The target is a bacterial UmuC domain-containing protein.

Target sequence: MIGLLDCNNFYVSCERLFDPKLLEKPVVILSNNDGCVISRSEEAKQIGIKMGEPFFKLKKFIIDHNISVLSSNYSFYGDISNRIMNILKKSLPIVEVYSIDEAFFILDIKNQRDDFGHKLAKKILKWTGIPVSIGLAKTKTLAKIANRVIKKKTPVPLLKNR

Starting binder: DDDDDDDDFTPEEKKLLKKYEKVLDEYFDKLKKVFKKGKKIKKKVKKQLEKGLKKYLNAEEVKVDIYKSDETKSLFVNIFYDDEELIFSIQLQ

Predicted complex (target, then binder):
């Protein structure tokens, strides 16, 4: 089986690690200074903020909904990504890092109800504070589809279980 | 946000995604509603999902195993193709 790990709301989740004021509220991360939205909390998605929206179009909306707006910190996100990827590489024989927040891996499932992916997601959350989703499938394409379906079907605020 | 992006899908992959989404969207919302209400997942829903997947995937046999994990209180769907090969494991909640 091929697994695909995807970090949920990755940049927002990173920023929430050290700023508890960002928990349970709408948060957006901008590409640069006054750029475009590159990450959204689930609360921000629910009130209608779209990926890629320019900041200047959101000014009224930000005030009306008390939205937290942050500039990106890619060095920080890179550090957290490396920690997650190292947990994967220590837990699994074959890992292919795909992006800052995604990795493919190989898993040999011996039991039809093997919850290894679930346990791994829980371990990553416990050790890094970052919620992740893991899709398991026969091929990379099916694993990508699994993660896409999970993303659309699982609006879960996992950060409460710290 | 990486969660919403379609950037890595080829035209063939998008076509395949449409087939799975069409079937899964219809039944996964039903499963999540039953799970949120704390009700038992009925054999009828499992059989309907198996039938839909067989039709869309042009498969000879499809088996679906739906279960709850006590550790995370999550709902899982495992999909098996033709010869009991696990092809898909999805955590819904």
């Amino acid at each position: 089986m091929i697994g695909l790990l995807d970090c949920n709301n990755f940049y927002v989740s990173c920023e929430r690690l050290f700023d508890p004021k960002l928990l349970e509220k709408p948060v957006v991360i901008l590409s640069n200074n006054d750029g475009c939205v590159i990450s959204r909390s689930e609360e921000a998605k629910q009130i209608g903020i779209k990926m890629g929206e320019p900041f200047f179009k959101l000014k009224k909306f930000i005030i009306d909904h008390n939205i937290s707006v942050l500039s990106s910190n890619y060095s920080f996100y890179g550090d957290i990504s490396n920690r997650i990827m190292n947990i994967l590489k220590k837990s699994l024989p074959i890992v292919e890092v795909y992006s800052i927040d995604e990795a493919f891996f190989i898993l040999d499932i011996k039991n039809q109800r093997d919850d290894f992916g679930h346990k791994l997601a829980k371990k990553i959350l416990k050790w890094t504070g970052i919620p992740v989703s893991i899709g398991l499938a026969k091929t990379k394409t099916l694993a990508k589809i699994a993660n896409r379906v999970i993303k659309k079907k699982t609006p879960v605020p996992l950060l409460k279980n710290r | 946000d990486d969660d919403d992006d379609d950037d890595d899908f080829t035209p063939e992959e998008k076509k395949l995604l449409k087939k799975y989404e069409k079937v899964l969207d219809e039944y996964f919302d039903k499963l999540k509603k039953v799970f949120k209400k704390g009700k038992k997942i009925k054999k009828k829903v499992k059989k309907q999902l198996e039938k839909g997947l067989k039709k869309y995937l042009n498969a000879e046999e499809v088996k679906v195993d739906i279960y709850k994990s006590d550790e995370t209180k999550s709902l899982f769907v495992n999909i098996f193709y033709d010869d009991e090969e696990l092809i898909f494991s999805i955590q819904l909640q």

All structures and binding outcomes here come from prediction, and none has been measured.

## Step 1: Positions 13 and 71

Glu13Gln + Glu71Met underperforms the starting binder in silico and is dropped. In the parent, Glu13 on helix 1 hydrogen-bonds to target Thr141 and forms a salt bridge with Lys144, while the binder's Glu71 sits near the like-charged target Asp115. The mutant cannot be placed reliably. Losing the salt bridge is a plausible cost, though the methionine could also contribute.

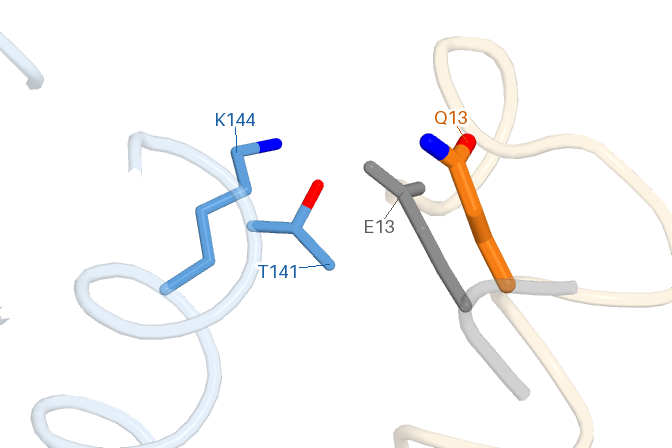
Glu13Gln, with the old side chain in gray, the new one in orange, and target Thr141 and Lys144 in blue. The close-ups each come from a single predicted structure, whose polar contacts are dashed; some don't hold up in repeat predictions, and the text doesn't count them.

## Step 2: Positions 4 and 91

Asp4Gln + Gln91Val is computed to be unfavorable, so the parent stays. Asp4, in the binder's acidic N-terminal tail, pairs with target Arg40 and Lys45, whereas Gln91 only grazes the target. With no dependable model of the mutant complex, neither mutation can be singled out.

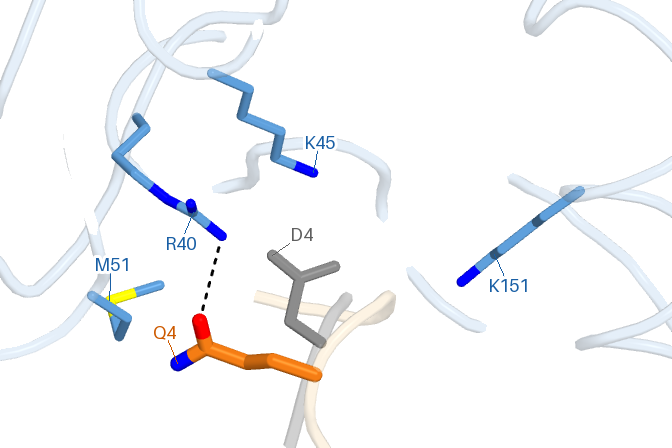
Asp4Gln beside target Arg40, Lys45, Met51 and Lys151.

## Step 3: Positions 1 and 28

Asp1Ser + Phe28Tyr outperforms the parent in silico and replaces it. Asp1 hardly engages the target, but Ser1 makes backbone hydrogen bonds to target Asp6, Asp101 and Lys151, perhaps because a neutral residue approaches carboxylates more easily. Phe28 lies against target Val149 and Lys153; tyrosine keeps the lysine contact and adds a hydrogen bond to that residue's backbone. Either change could supply the gain.

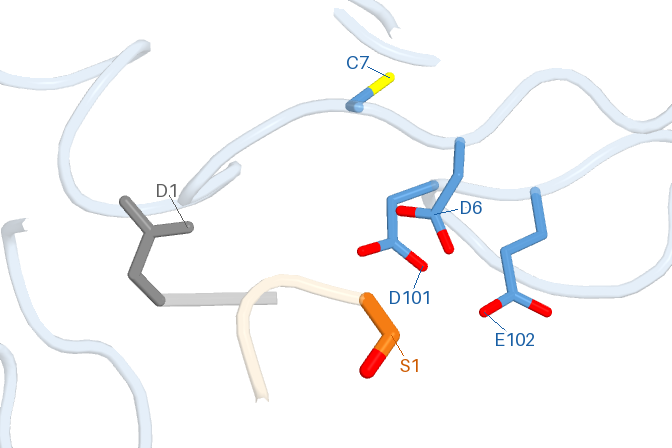
Asp1Ser near target Asp6, Cys7, Asp101 and Glu102, with the old binder superposed on the new pose.

## Step 4: Positions 6, 60 and 67

Asp6Tyr + Glu60Lys + Tyr67Ser underperforms by a wide margin in silico and is discarded. The parent's Asp6 pairs with target Arg148, its Tyr67 rests on target Arg113 and hydrogen-bonds to that backbone, and its Glu60 has no lasting contact. The mutant finds no convincing binding mode, leaving the cause unresolved.

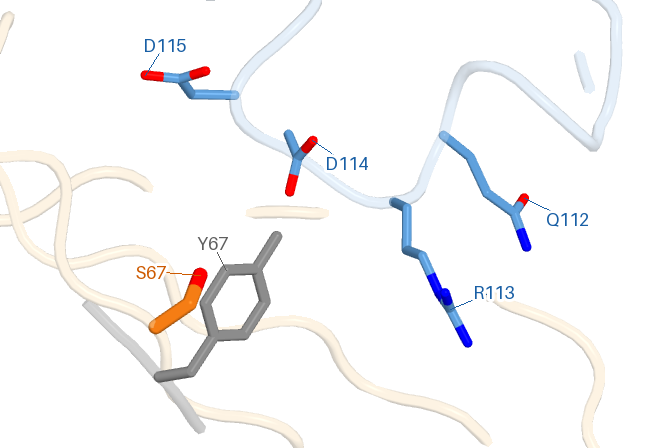
Tyr67Ser beside target Gln112, Arg113, Asp114 and Asp115.

## Step 5: Positions 28 and 76

The pair Tyr28Glu + Phe76Tyr is computed to be unfavorable and is not kept. In the parent, Tyr28 holds target Lys153 and Phe76 leans on target Asp115. The mutant's placement is uncertain. Glutamate could in principle pair with the lysine, so ring packing may matter more than charge here, unless the new hydroxyl at 76 is responsible.

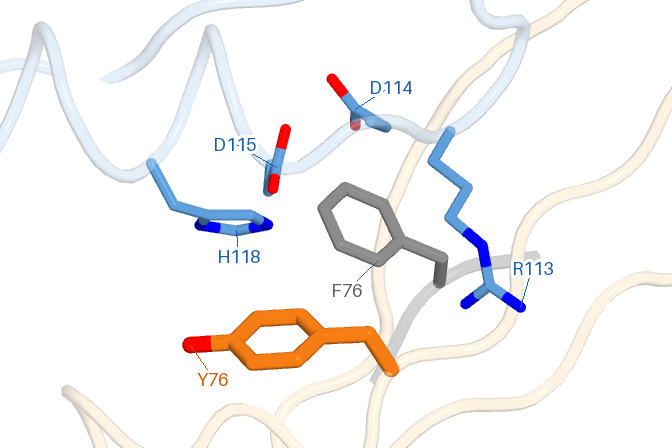
Phe76Tyr among target Arg113, Asp114, Asp115 and His118.

## Step 6: Positions 89 and 93

With Ser89Met + Gln93Thr, the binder underperforms in silico, and the parent stands. Ser89 on strand 3 pairs backbone to backbone with target Leu136, and Gln93 touches target Thr154. Methionine could make the same backbone bond, and no trustworthy complex emerges, so the contacts do not explain the loss.

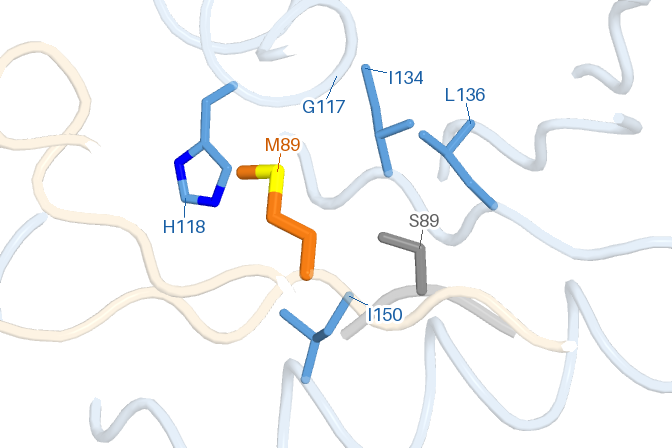
Ser89Met superposed on the parent's pose, near target Gly117, His118, Ile134, Leu136 and Ile150.

## Step 7: Strands 2 and 3

Phe76Thr + Glu84Asn + Leu86Ile + Ile90Leu is computed to be favorable and becomes the parent. The binder shifts on the target. Where Leu86 touched target Met1, Ile86 nestles among target Ala137, Leu142, Ile145 and Ala146, and the previously unengaged position 84 also reaches Leu142. Position 90 trades target Val149 for Lys153 and a backbone hydrogen bond to His118, while binder Thr76 largely releases target Asp115.

Better filling of the hydrophobic patch plausibly outweighs losses such as the salt bridge from binder Asp65 to target Arg113, but the credit belongs to the whole set.

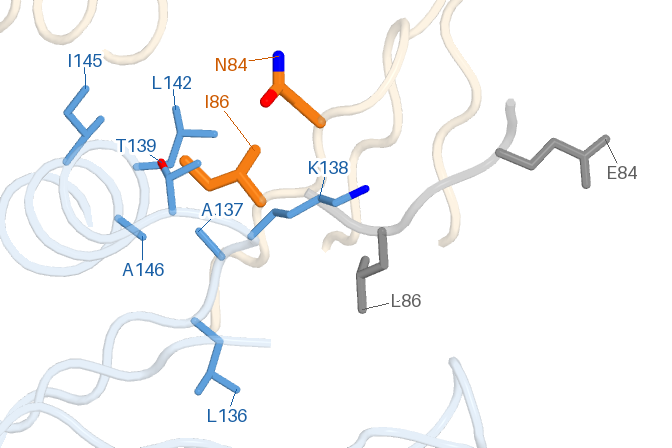
Leu86Ile + Glu84Asn near target Ala137, Leu142, Ile145 and Ala146, with the old binder superposed on the new pose.

## Step 8: Positions 63 and 71

Lys63Asp + Glu71Arg is computed to be neutral and is not carried forward. Position 63 makes no persistent contact either way. At 71, a salt bridge with target Lys119 gives way to neighboring positive charges, which suggests that this loop's ion pair contributes little.

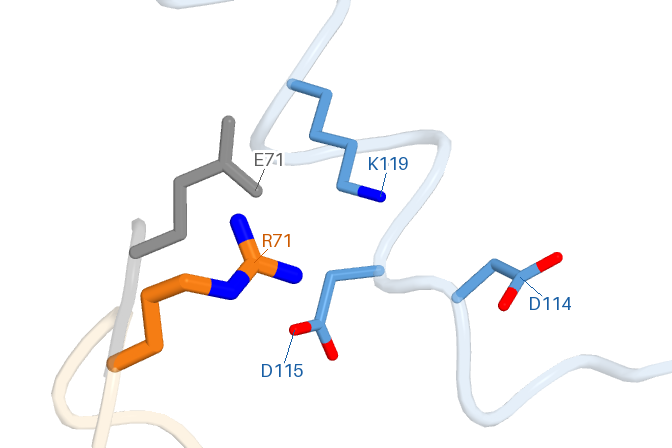
Glu71Arg with target Asp114, Asp115 and Lys119.

## Step 9: Positions 20 and 87

Tyr20Arg + Ile87Val is computed to be strongly unfavorable and is dropped. The parent's Tyr20 covers target Ile145, and its Ile87 meets target Leu136 through both backbone and side chain. The mutant has no well-defined docking position. A charge on a hydrophobic surface is a likely penalty, and the shorter valine may also loosen the packing.

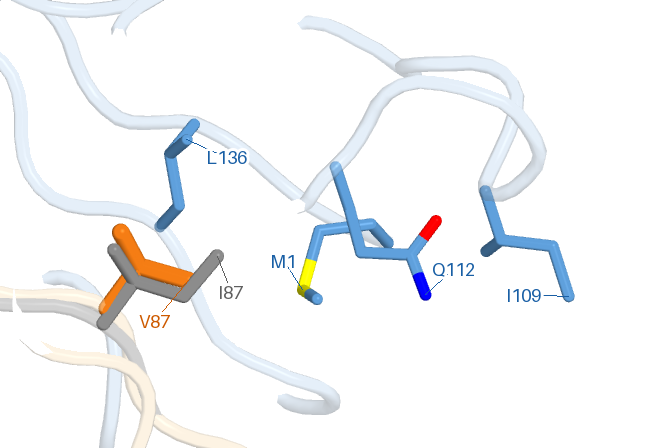
Ile87Val among target Met1, Ile109, Gln112 and Leu136.

## Step 10: Positions 4, 6 and 89

Asp4Tyr + Asp6Gln + Ser89Gln roughly matches the parent in silico, so nothing is adopted. Positions 4 and 6 give up salt bridges with target Arg40 and Arg148, although binder Asp5 takes over the latter. Gln89 adds contact with target Asp115 and hydrogen bonds to the backbone of Gly117 and His118. Gains and losses may cancel.

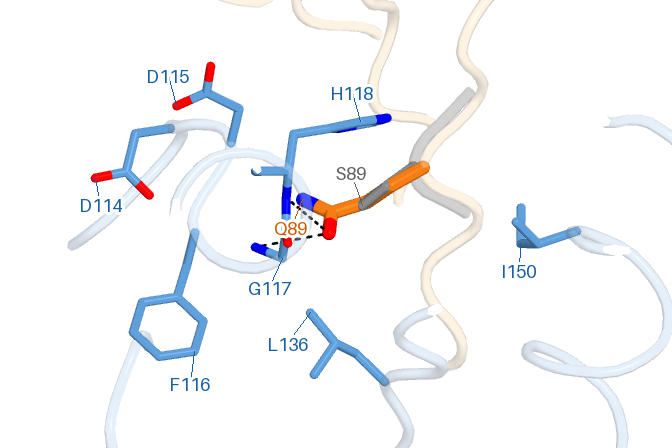
Ser89Gln near target Asp115, Gly117, His118 and Leu136.

## Step 11: Positions 4 and 5

Asp4Pro + Asp5Thr makes little computed difference, and the parent remains. Position 4 leaves target Arg40 and Lys45 to lie against Arg148, while position 5 loses its backbone bond to Arg148. Neither aspartate seems essential, perhaps because the tail has other acidic residues to spare.

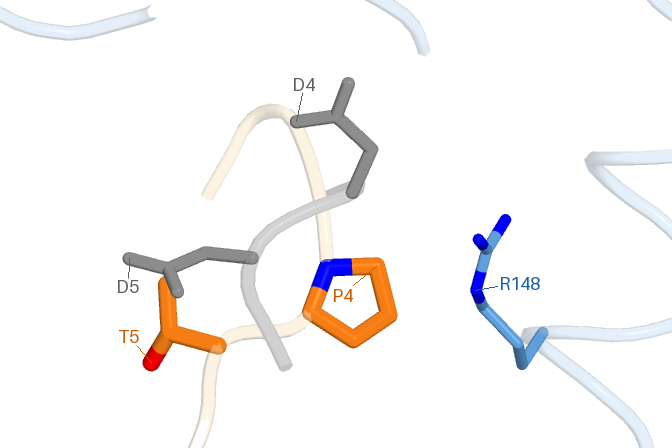
Asp4Pro + Asp5Thr beside target Arg148, with the old binder superposed on the new pose.

## Step 12: Positions 6, 67 and 74

Asp6Tyr + Tyr67Ser + Ser74Gly outperforms the parent in silico and is carried forward. Tyr6 replaces the salt bridge to target Arg148 with packing, which suits an aromatic ring beside arginine. Position 67 moves from target Arg113 to Asp114. Gly74 mostly withdraws from target His118, possibly making room for the new backbone hydrogen bond from binder Leu75 to that histidine.

Two of these mutations were in the strongly unfavorable step 4. The difference could lie in Glu60Lys, Ser74Gly or the changed parent.

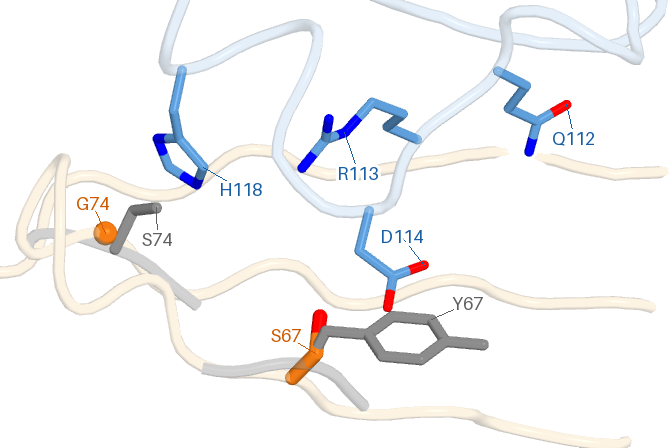
Tyr67Ser + Ser74Gly with target Gln112, Arg113, Asp114 and His118.

## Step 13: Positions 13 and 28

In silico, Glu13Ser + Tyr28Phe underperforms badly and is rejected. The short Ser13 loses both the hydrogen bond to target Thr141 and the salt bridge to Lys144. Phe28 still meets target Lys153 but has no hydroxyl for its backbone. Together with steps 1 and 5, this suggests that Glu13 and Tyr28 help anchor helix 1, though neither is tested alone.

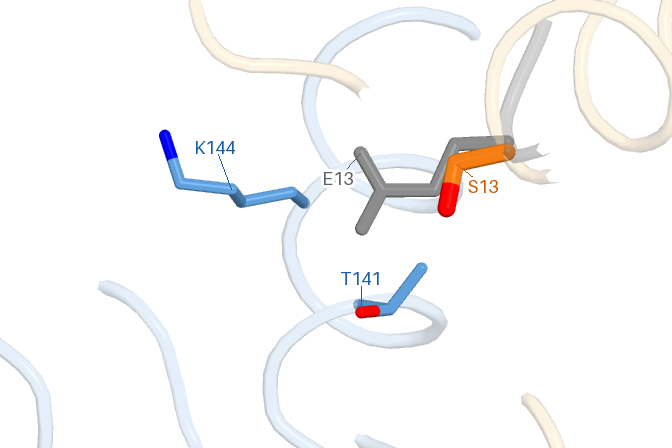
Glu13Ser facing target Thr141 and Lys144.

## Step 14: Positions 46 and 85

Lys46Glu + Glu85Gln is computed to be favorable, giving a new parent. Position 46 on helix 2 stays out of the interface, and Gln85 preserves the contact with target Met1 and the backbone pairing with Lys138. The contacts offer no clear reason for the gain. Binder Tyr28 even loses its hydrogen bond, so that bond is apparently not indispensable.

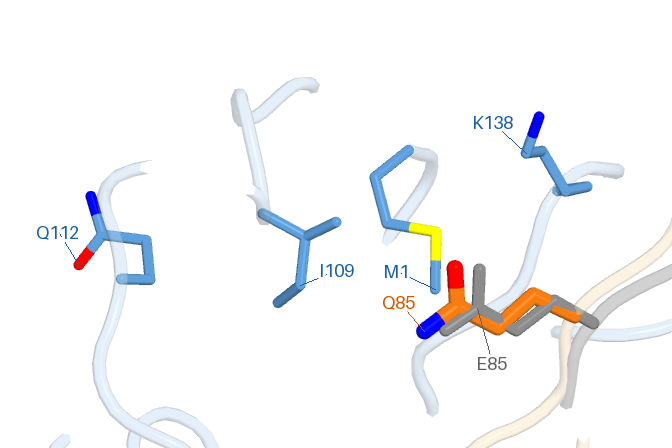
Glu85Gln near target Met1, Ile109, Gln112 and Lys138.

## Step 15: Positions 20, 89 and 91

Tyr20Phe + Ser89Leu + Gln91Pro outperforms the parent in silico and is kept. Phe20 covers target Ile145 as tyrosine did, and Pro91 gives up a hydrogen bond to target His118. Whereas Ser89 rested only on that histidine, Leu89 also reaches target Gly117, Ile134 and Leu136. This added burial may drive the gain, although hydrophobicity alone is no guarantee: methionine here was part of an unfavorable pair in step 6, before the binder shifted.

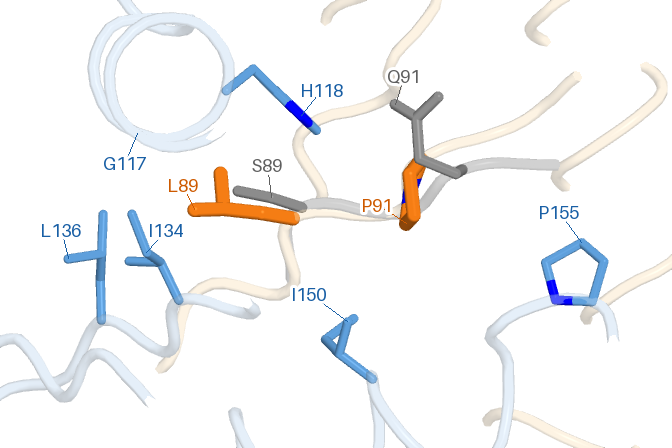
Ser89Leu + Gln91Pro among target Gly117, His118, Ile134, Leu136, Ile150 and Pro155.

## What the predictions favor

The step 15 design is the best overall, far outperforming the start in silico, and its interface is predicted with confidence.

Final binder: SDDDDYDDFTPEEKKLLKKFEKVLDEYYDKLKKVFKKGKKIKKKVEKQLEKGLKKYLNAEEVKVDISKSDETKGLTVNIFYDDNQIIFLLPLQ

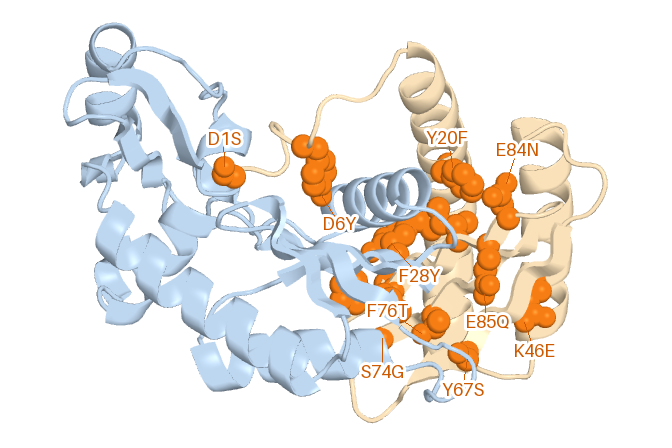
The final complex, with the target in pale blue, the binder in pale orange and side chains that differ from the start as orange spheres.

The predictions favor a binder strand that pairs with the target backbone, here through positions 85 and 87 to target Lys138 and Leu136. Its side chains should be largely hydrophobic: Ile86, Ile87, Phe88, Leu89 and Leu90 together cover target Ile134, Leu136, Leu142, Ala146, Val149 and Ile150.

Alongside, the models favor nonpolar helix residues at binder positions 16, 17, 20 and 24 over target Ile145 and Val149. These are flanked by a glutamate at 13 for target Thr141 and an aromatic, preferably tyrosine, at 28 for target Lys153. Small polar residues at binder positions 67, 69 and 76 suit target Asp114 and Asp115. An acidic tail complements target Arg40 and Lys45, with room for a ring at position 6 against target Arg148.

The changes to avoid appear to be charges in place of the rings at binder positions 20 and 28, removal of Glu13's carboxylate and possibly shortening of Ile87. Because every step combines mutations, these preferences remain inferences.